A tryptophan on a helix was the landmark of this site on the target, an AraC effector-binding domain-containing protein from a Candidatus Bathyarchaeota archaeon. The binder was a 116-residue nanobody. All structures and binding outcomes were computed, and none was measured.

Target sequence: METAVLFDEMEPVIGQLEKVSLIGYVSTVDKSNAEEEETITSELIERLLGKWERVQGIQDDCIYMMWAWDNRIEGTDKEDMFIGFRVSDDSKAPDDMVKKTLPKGGYAVYSMNPAEIEPETWDKMYKQLFSKESGLEESAPFMLQRHVSEEQVDIYIPVKEAEEKPE

Starting nanobody: QVQLVESGGGLVQPGGRLRLSCAASGFSRSPNIMQWYRQSPGTERELVAAILLVFDVADYGDSVKGRFTISRDNAKTTVYLEMNSLKPEDTATYYCSARLGPDRYWGRGTQVTVSS

Predicted complex (target, then binder):
Amino acid sequence: METAVLFDEMEPVIGQLEKVSLIGYVSTVDKSNAEEEETITSELIERLLGKWERVQGIQDDCIYMMWAWDNRIEGTDKEDMFIGFRVSDDSKAPDDMVKKTLPKGGYAVYSMNPAEIEPETWDKMYKQLFSKESGLEESAPFMLQRHVSEEQVDIYIPVKEAEEKPE
Amino acid sequence: QVQLVESGGGLVQPGGRLRLSCAASGFSRSPNIMQWYRQSPGTERELVAAILLVFDVADYGDSVKGRFTISRDNAKTTVYLEMNSLKPEDTATYYCSARLGPDRYWGRGTQVTVSS
């Protein structure tokens, strides 16, 4: 299906964002194993719920999930998954948590209903976003999910203008 | 204005059951995190149960695991605490709490008394 129907699937908002600081837990997840992913996700969320009062400087009640990968490792589905809260830039992580930074820069932002996300959604999103026509390329190997409610997740993908070939 | 109103407390015999309700109103949207705390005279307030609505995941204090269940209604405006196999140690004022953005809100509490 290479018709106008594909045009309707996903339309991002492209924009510049300020730095965002996050505090939470991280674990390595094998994304080819859906059972492992679900188990680890639930375990991190339960741990976060049990310890979240130790996190100071929380800025909102959204839950932030960051997926990071290593582009050097072909053929692996292992990614680092972070789950946590947005905090003040000067907040310090408790000893058993980590602090992550969403750097200032350009992002493509998709707002979706999580119930409508299918395994194929991610591949389609990335192919469309980084198509030749977009003029964009990935600026860092991560994706951030901002879980606003059960019906809304905002997906942030770091982007920059694609480098053109010399004339 | 933002309000959390607890109800459902009362006097019950050991081994009994109660269901507490927390009605949330005045929020611009449903909070993603809602909690139950309790406090007995002379003690510090302790976490009983928490629910993260966005992922439908709950956690419980060690002393109530397996006996208490936190849940919500379909409209997500009311959170419940189903309390089973009640013990005298469960006697306390039970408070609902919610966080919206950087702010934390508390209800006024409802009394639960477990006595023969």

Numbering runs sequentially along each chain, with no antibody scheme. The target's tryptophan, W52, shared its helical face with I45, E46, L49 and E53. Nearby lay a loop from I58 to I63, including the acidic D61, and a strand from R146 to S149. At the start, the nanobody's CDR1 met W52 and D61, CDR2 covered I45, L49 and I63, and CDR3 reached W52 and E53. Each round made one or more swaps in the running best nanobody.

Round 1 tried L100→I in CDR3, and predicted binding stayed about where it was. Both side chains only grazed the target's D61, so rearranging the branches of this peripheral hydrophobic residue probably mattered little. The swap was not kept.

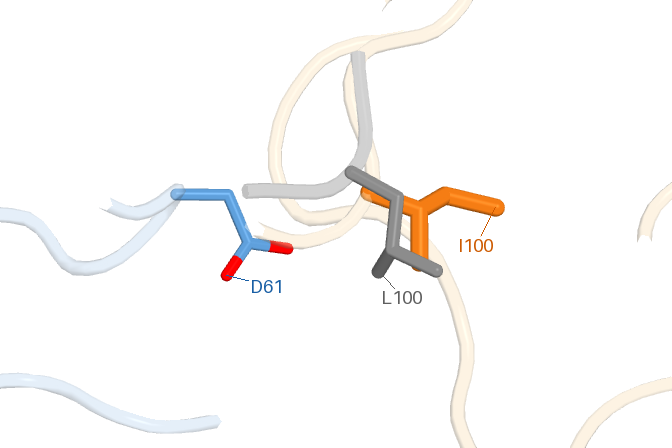
L100→I beside the target's D61, with the old side chain in gray, the new one in orange and target residues in blue. Here and below, any dashes link polar atoms that lie close in one sampled model; the text goes by what most predictions agree on, which may be fewer bonds.

The round 2 variant, with N32→S, A58→P, R99→I and L100→Y, was predicted to be less able to bind. The nanobody's N32 had hydrogen-bonded to the target's D61 and V148, and its R99 had rested against W52. The variant could not be placed reliably, so no single swap could be blamed, and the set was dropped.

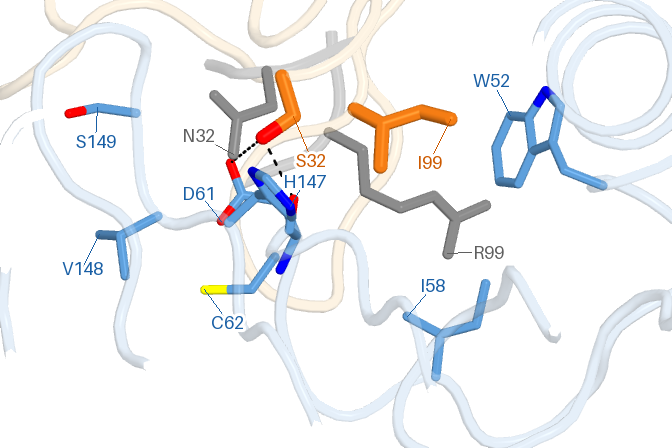
N32→S and R99→I near the target's W52, D61 and V148.

According to the model, round 3's A50→D, F55→L, G101→Y and R104→S left binding essentially unaffected. The nanobody's Y101 reached the target loop from I58 to D61, and its D50 met L49. Meanwhile, the smaller L55 lost the target's I63 and M65, and S104 gave up a salt bridge to E53. Gains and losses may have cancelled, and none of the swaps was kept.

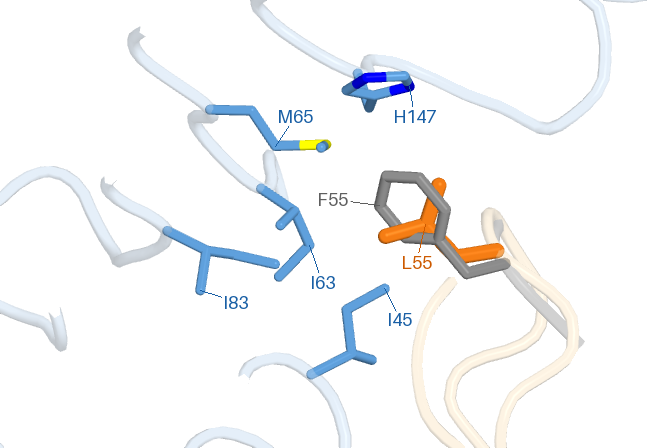
F55→L among the target's I45, I63, M65 and H147.

With L100→N in round 4, predicted binding got better. The leucine had skimmed the target's D61, and the asparagine made no steady contact. Elsewhere, the nanobody's Q35 gained a hydrogen bond to the target's W52, its R99 reached I58 and its R29 met V148. The benefit was probably indirect, perhaps because a polar residue let CDR3 settle in a way leucine and isoleucine did not. This became the running best.

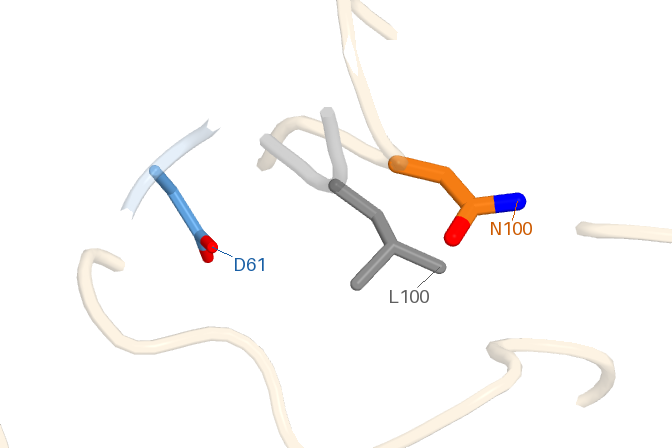
L100→N beside the target's D61.

In round 5, L52→N in CDR2 was expected to leave the nanobody far better able to bind. The leucine had touched the target's L49 and I63, whereas the asparagine lay against I45 and L49. The nanobody's I33 gained contact and a backbone hydrogen bond with the target's D61, although its N32 and Q35 each lost a hydrogen bond. A polar residue is an unexpected fit for a hydrophobic patch, so the gain may have come from reseating the neighboring loops. The swap was carried forward.

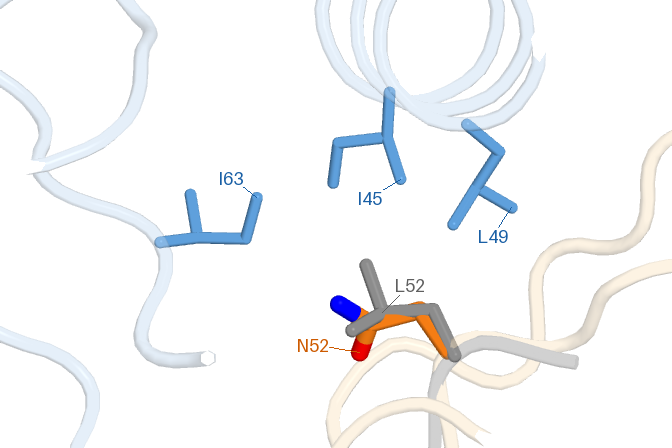
L52→N near the target's I45, L49 and I63.

Round 6 combined R29→N, I51→E, V57→T and A58→G, which sharply decreased modelled binding and left no dependable pose. The set removed the salt bridge from the nanobody's R29 to the target's D61, and made position 57 more polar beside the target's I45. Either could have hurt, as could a charge at the probably inward-facing position 51. All were discarded.

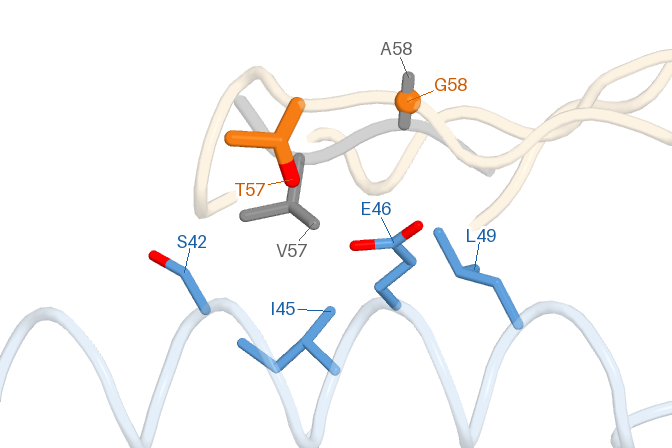
V57→T and A58→G near the target's S42, I45, E46 and L49, with the variant overlaid on the earlier pose.

When it came to R104→Y in round 7, predicted binding held level. This CDR3 position traded a salt bridge with the target's E53 for a hydrogen bond and contact with W52. The exchange appeared roughly even, and the running best stood.

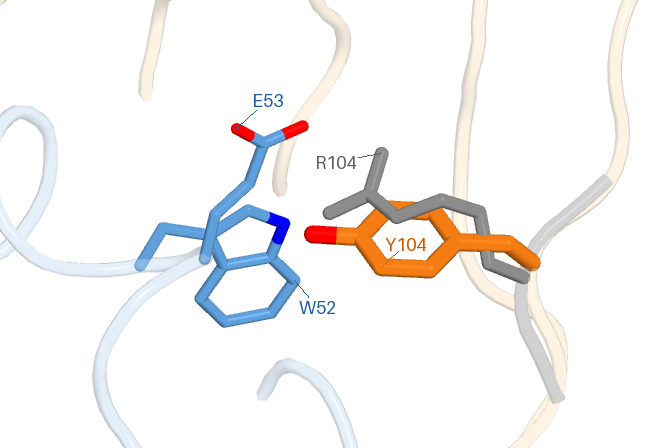
R104→Y beside the target's W52 and E53.

The V57→H variant of round 8 was predicted to be much less able to bind. Like valine, the CDR2 histidine lay against the target's S42, I45 and E46, and it added a hydrogen bond to S42. However, the nanobody's D59 lost contact with the target's L49. The larger, more polar ring may have fitted this helix poorly, though the contacts hardly explained so large a drop. Valine stayed.

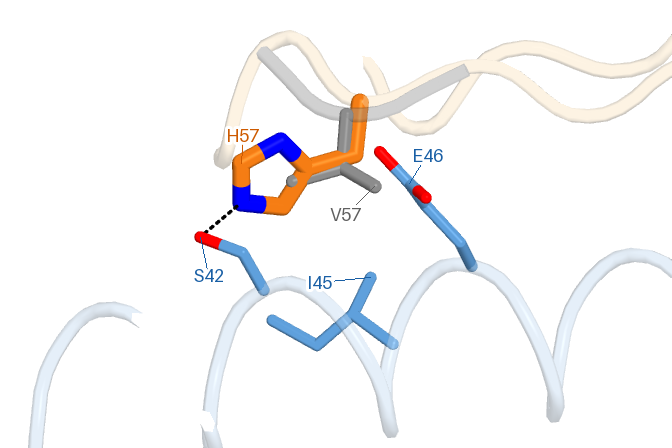
V57→H against the target's S42, I45 and E46.

In the model, round 9's P102→H left binding about the same. The CDR3 proline had leaned on the target's Q59, while histidine only brushed I58 and Q59. The nanobody's R99 gained a salt bridge to the target's E53, but its I33 let go of D61, perhaps offsetting that gain. The swap was set aside.

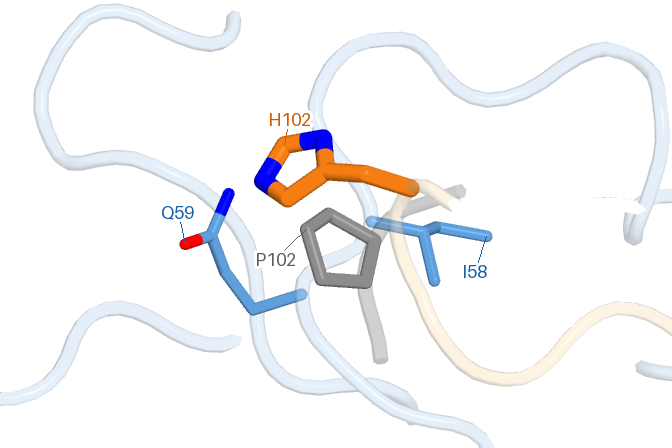
P102→H near the target's I58 and Q59.

With V54→R in round 10, predicted binding got worse. The CDR2 valine had touched the target's S149, and arginine added a hydrogen bond to that residue's backbone and contact with E150. It formed no salt bridge, so the cost of confining a charged group may have outweighed the extra contact. It was not adopted.

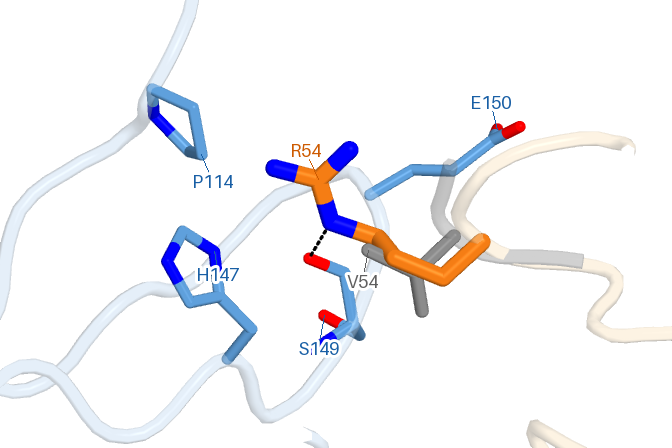
V54→R near the target's H147, S149 and E150.

Round 11's variant, carrying I33→K, D59→E, R99→L and G101→R, was expected to be far less able to bind, and the model could not settle on a pose. The nanobody's I33 had nestled among the target's L49, W52, F85 and D61. A lysine in that largely hydrophobic pocket was a plausible cause, but was never tested alone. The running best was unchanged.

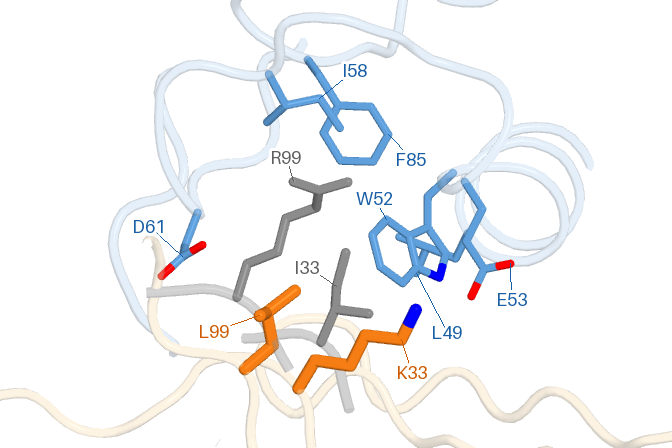
I33→K and R99→L near the target's L49, W52, D61 and F85.

In round 12, L53→I, V54→L, R99→M and R104→Q together increased modelled binding. The nanobody's L54 spread from the target's S149 to H147 and E150, without the charge arginine had brought. Its M99 kept W52 and I58 and added D60 and D61. Its I53 made no steady contact, and Q104 gave up the salt bridge to the target's E53. Broader contact from uncharged side chains may explain the gain, though no swap could be credited alone. All four entered the running best.

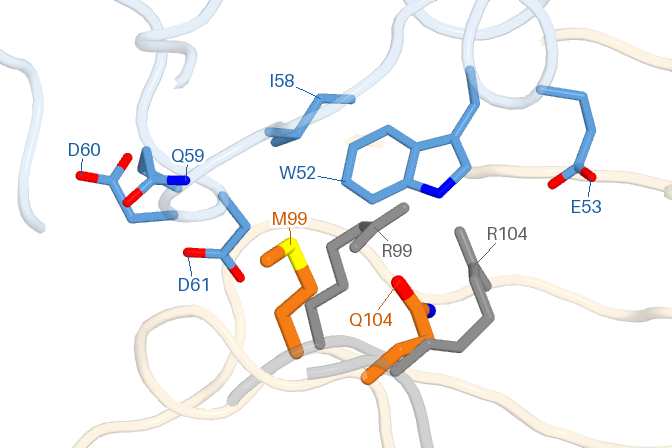
R99→M and R104→Q near the target's W52, E53, I58, D60 and D61.

For M99→L in round 13, predicted binding stayed about where it was. Leucine lost the target's I58 but retained W52, D60 and D61, suggesting that either hydrophobic side chain could serve. It also made leucine an unlikely sole cause of round 11's drop. Methionine remained.

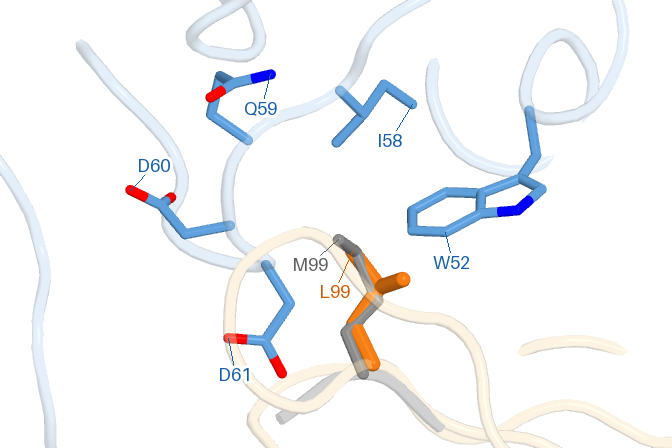
M99→L near the target's W52, I58, D60 and D61.

Round 14's P102→K was predicted to leave the nanobody just as able to bind. Lysine rested against the target's Q59 as proline had, and found no salt bridge in that acidic loop. Together with the histidine result, this suggested a tolerant position. Proline was retained.

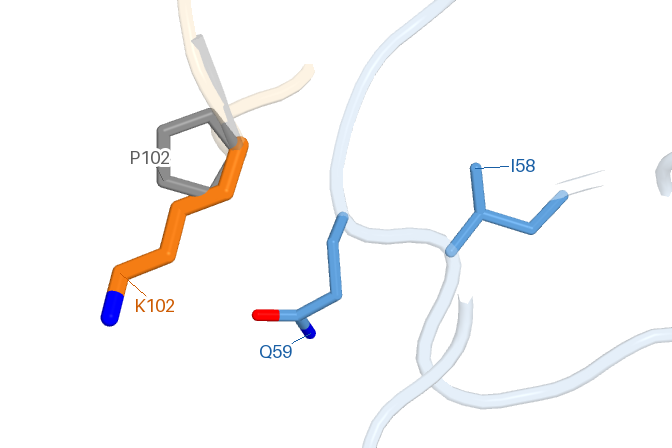
P102→K near the target's I58 and Q59.

Round 15 brought N32→H, I33→P, Q35→N and D59→T, which greatly decreased computed binding and gave no trustworthy placement. The three CDR1 swaps altered residues that had held the target's W52 and D61. Proline also lacks a backbone NH, which may have cost position 33 its hydrogen bond to D61. The causes could not be separated, and the set was dropped.

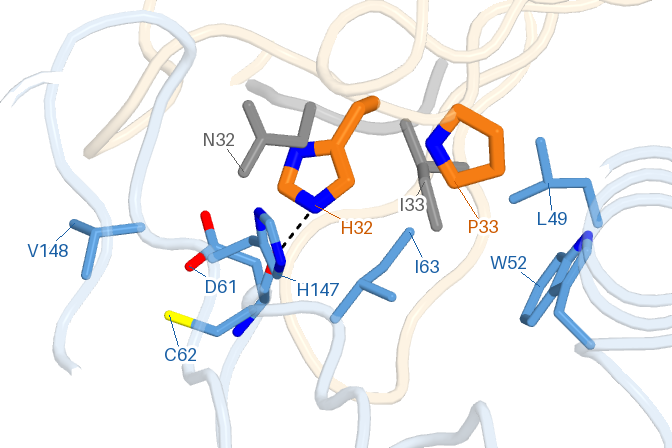
I33→P and N32→H near the target's W52, D61 and V148.

With A58→M in round 16, predicted binding hardly moved. Both CDR2 residues only skirted the target's E46 and L49, so the longer chain apparently found nothing to fill. Alanine stayed.

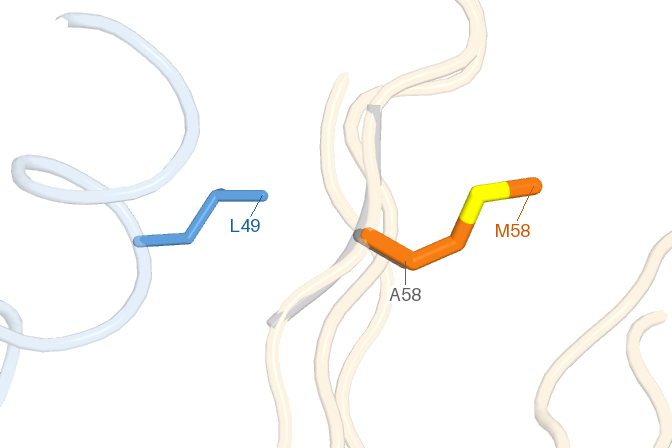
A58→M beside the target's L49.

The round 17 variant, with I33→M, A50→Y, V57→W and D59→E, was expected to be much less able to bind. The nanobody's M33 lost the target's L49, while its Y50 hydrogen-bonded to that residue's backbone and met W52. Its W57 shifted from the target's S42 and I45 toward L49, and E59 left E46. The nanobody's N52 also lost I45. The bulky rings may have pushed CDR2 off the helix, although neither was tested alone. The set was discarded.

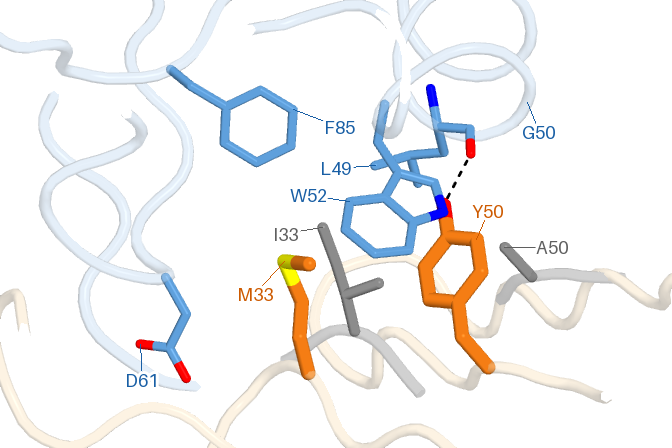
I33→M and A50→Y near the target's L49, W52, D61 and F85.

The overall best was the round 12 design, which carried L52→N, L53→I, V54→L, R99→M, L100→N and R104→Q. It had a confidently modelled interface and was predicted to bind far better than the start.

Final nanobody: QVQLVESGGGLVQPGGRLRLSCAASGFSRSPNIMQWYRQSPGTERELVAAINILFDVADYGDSVKGRFTISRDNAKTTVYLEMNSLKPEDTATYYCSAMNGPDQYWGRGTQVTVSS

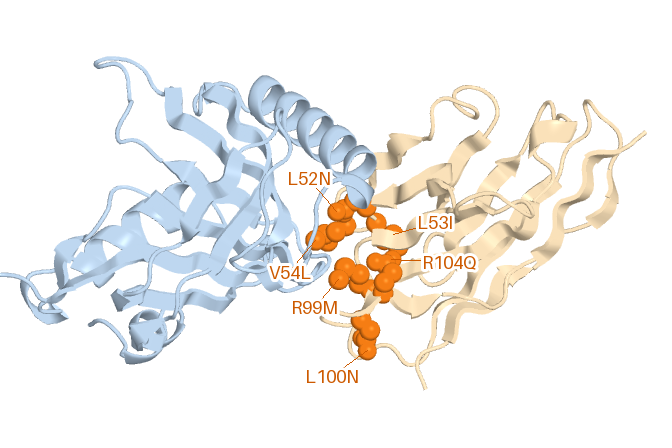
The final complex, with the target in pale blue, the nanobody in pale orange and the side chains that differ from the start as orange spheres.

Overall, the predictions favored hydrophobic cover for the target's W52, supplied by the nanobody's I33 and a methionine or leucine at 99. The target's D61 was held by the nanobody's R29 salt bridge and by backbone hydrogen bonds from N32 and I33. Every variant that altered these CDR1 residues fared worse, though always alongside other swaps.

Along the target's I45 and L49, the predictions favored compact residues in CDR2, namely asparagine at 52 and valine at 57, next to F55. Leucine at the nanobody's position 54 appeared to suit the target's H147 and S149, and asparagine was preferred at its position 100. The nanobody's position 102 was tolerant, and its salt bridge from 104 was dispensable. The choices to avoid were arginine at 54, histidine and probably other large rings at 57, and, less certainly, a charge or proline at 33.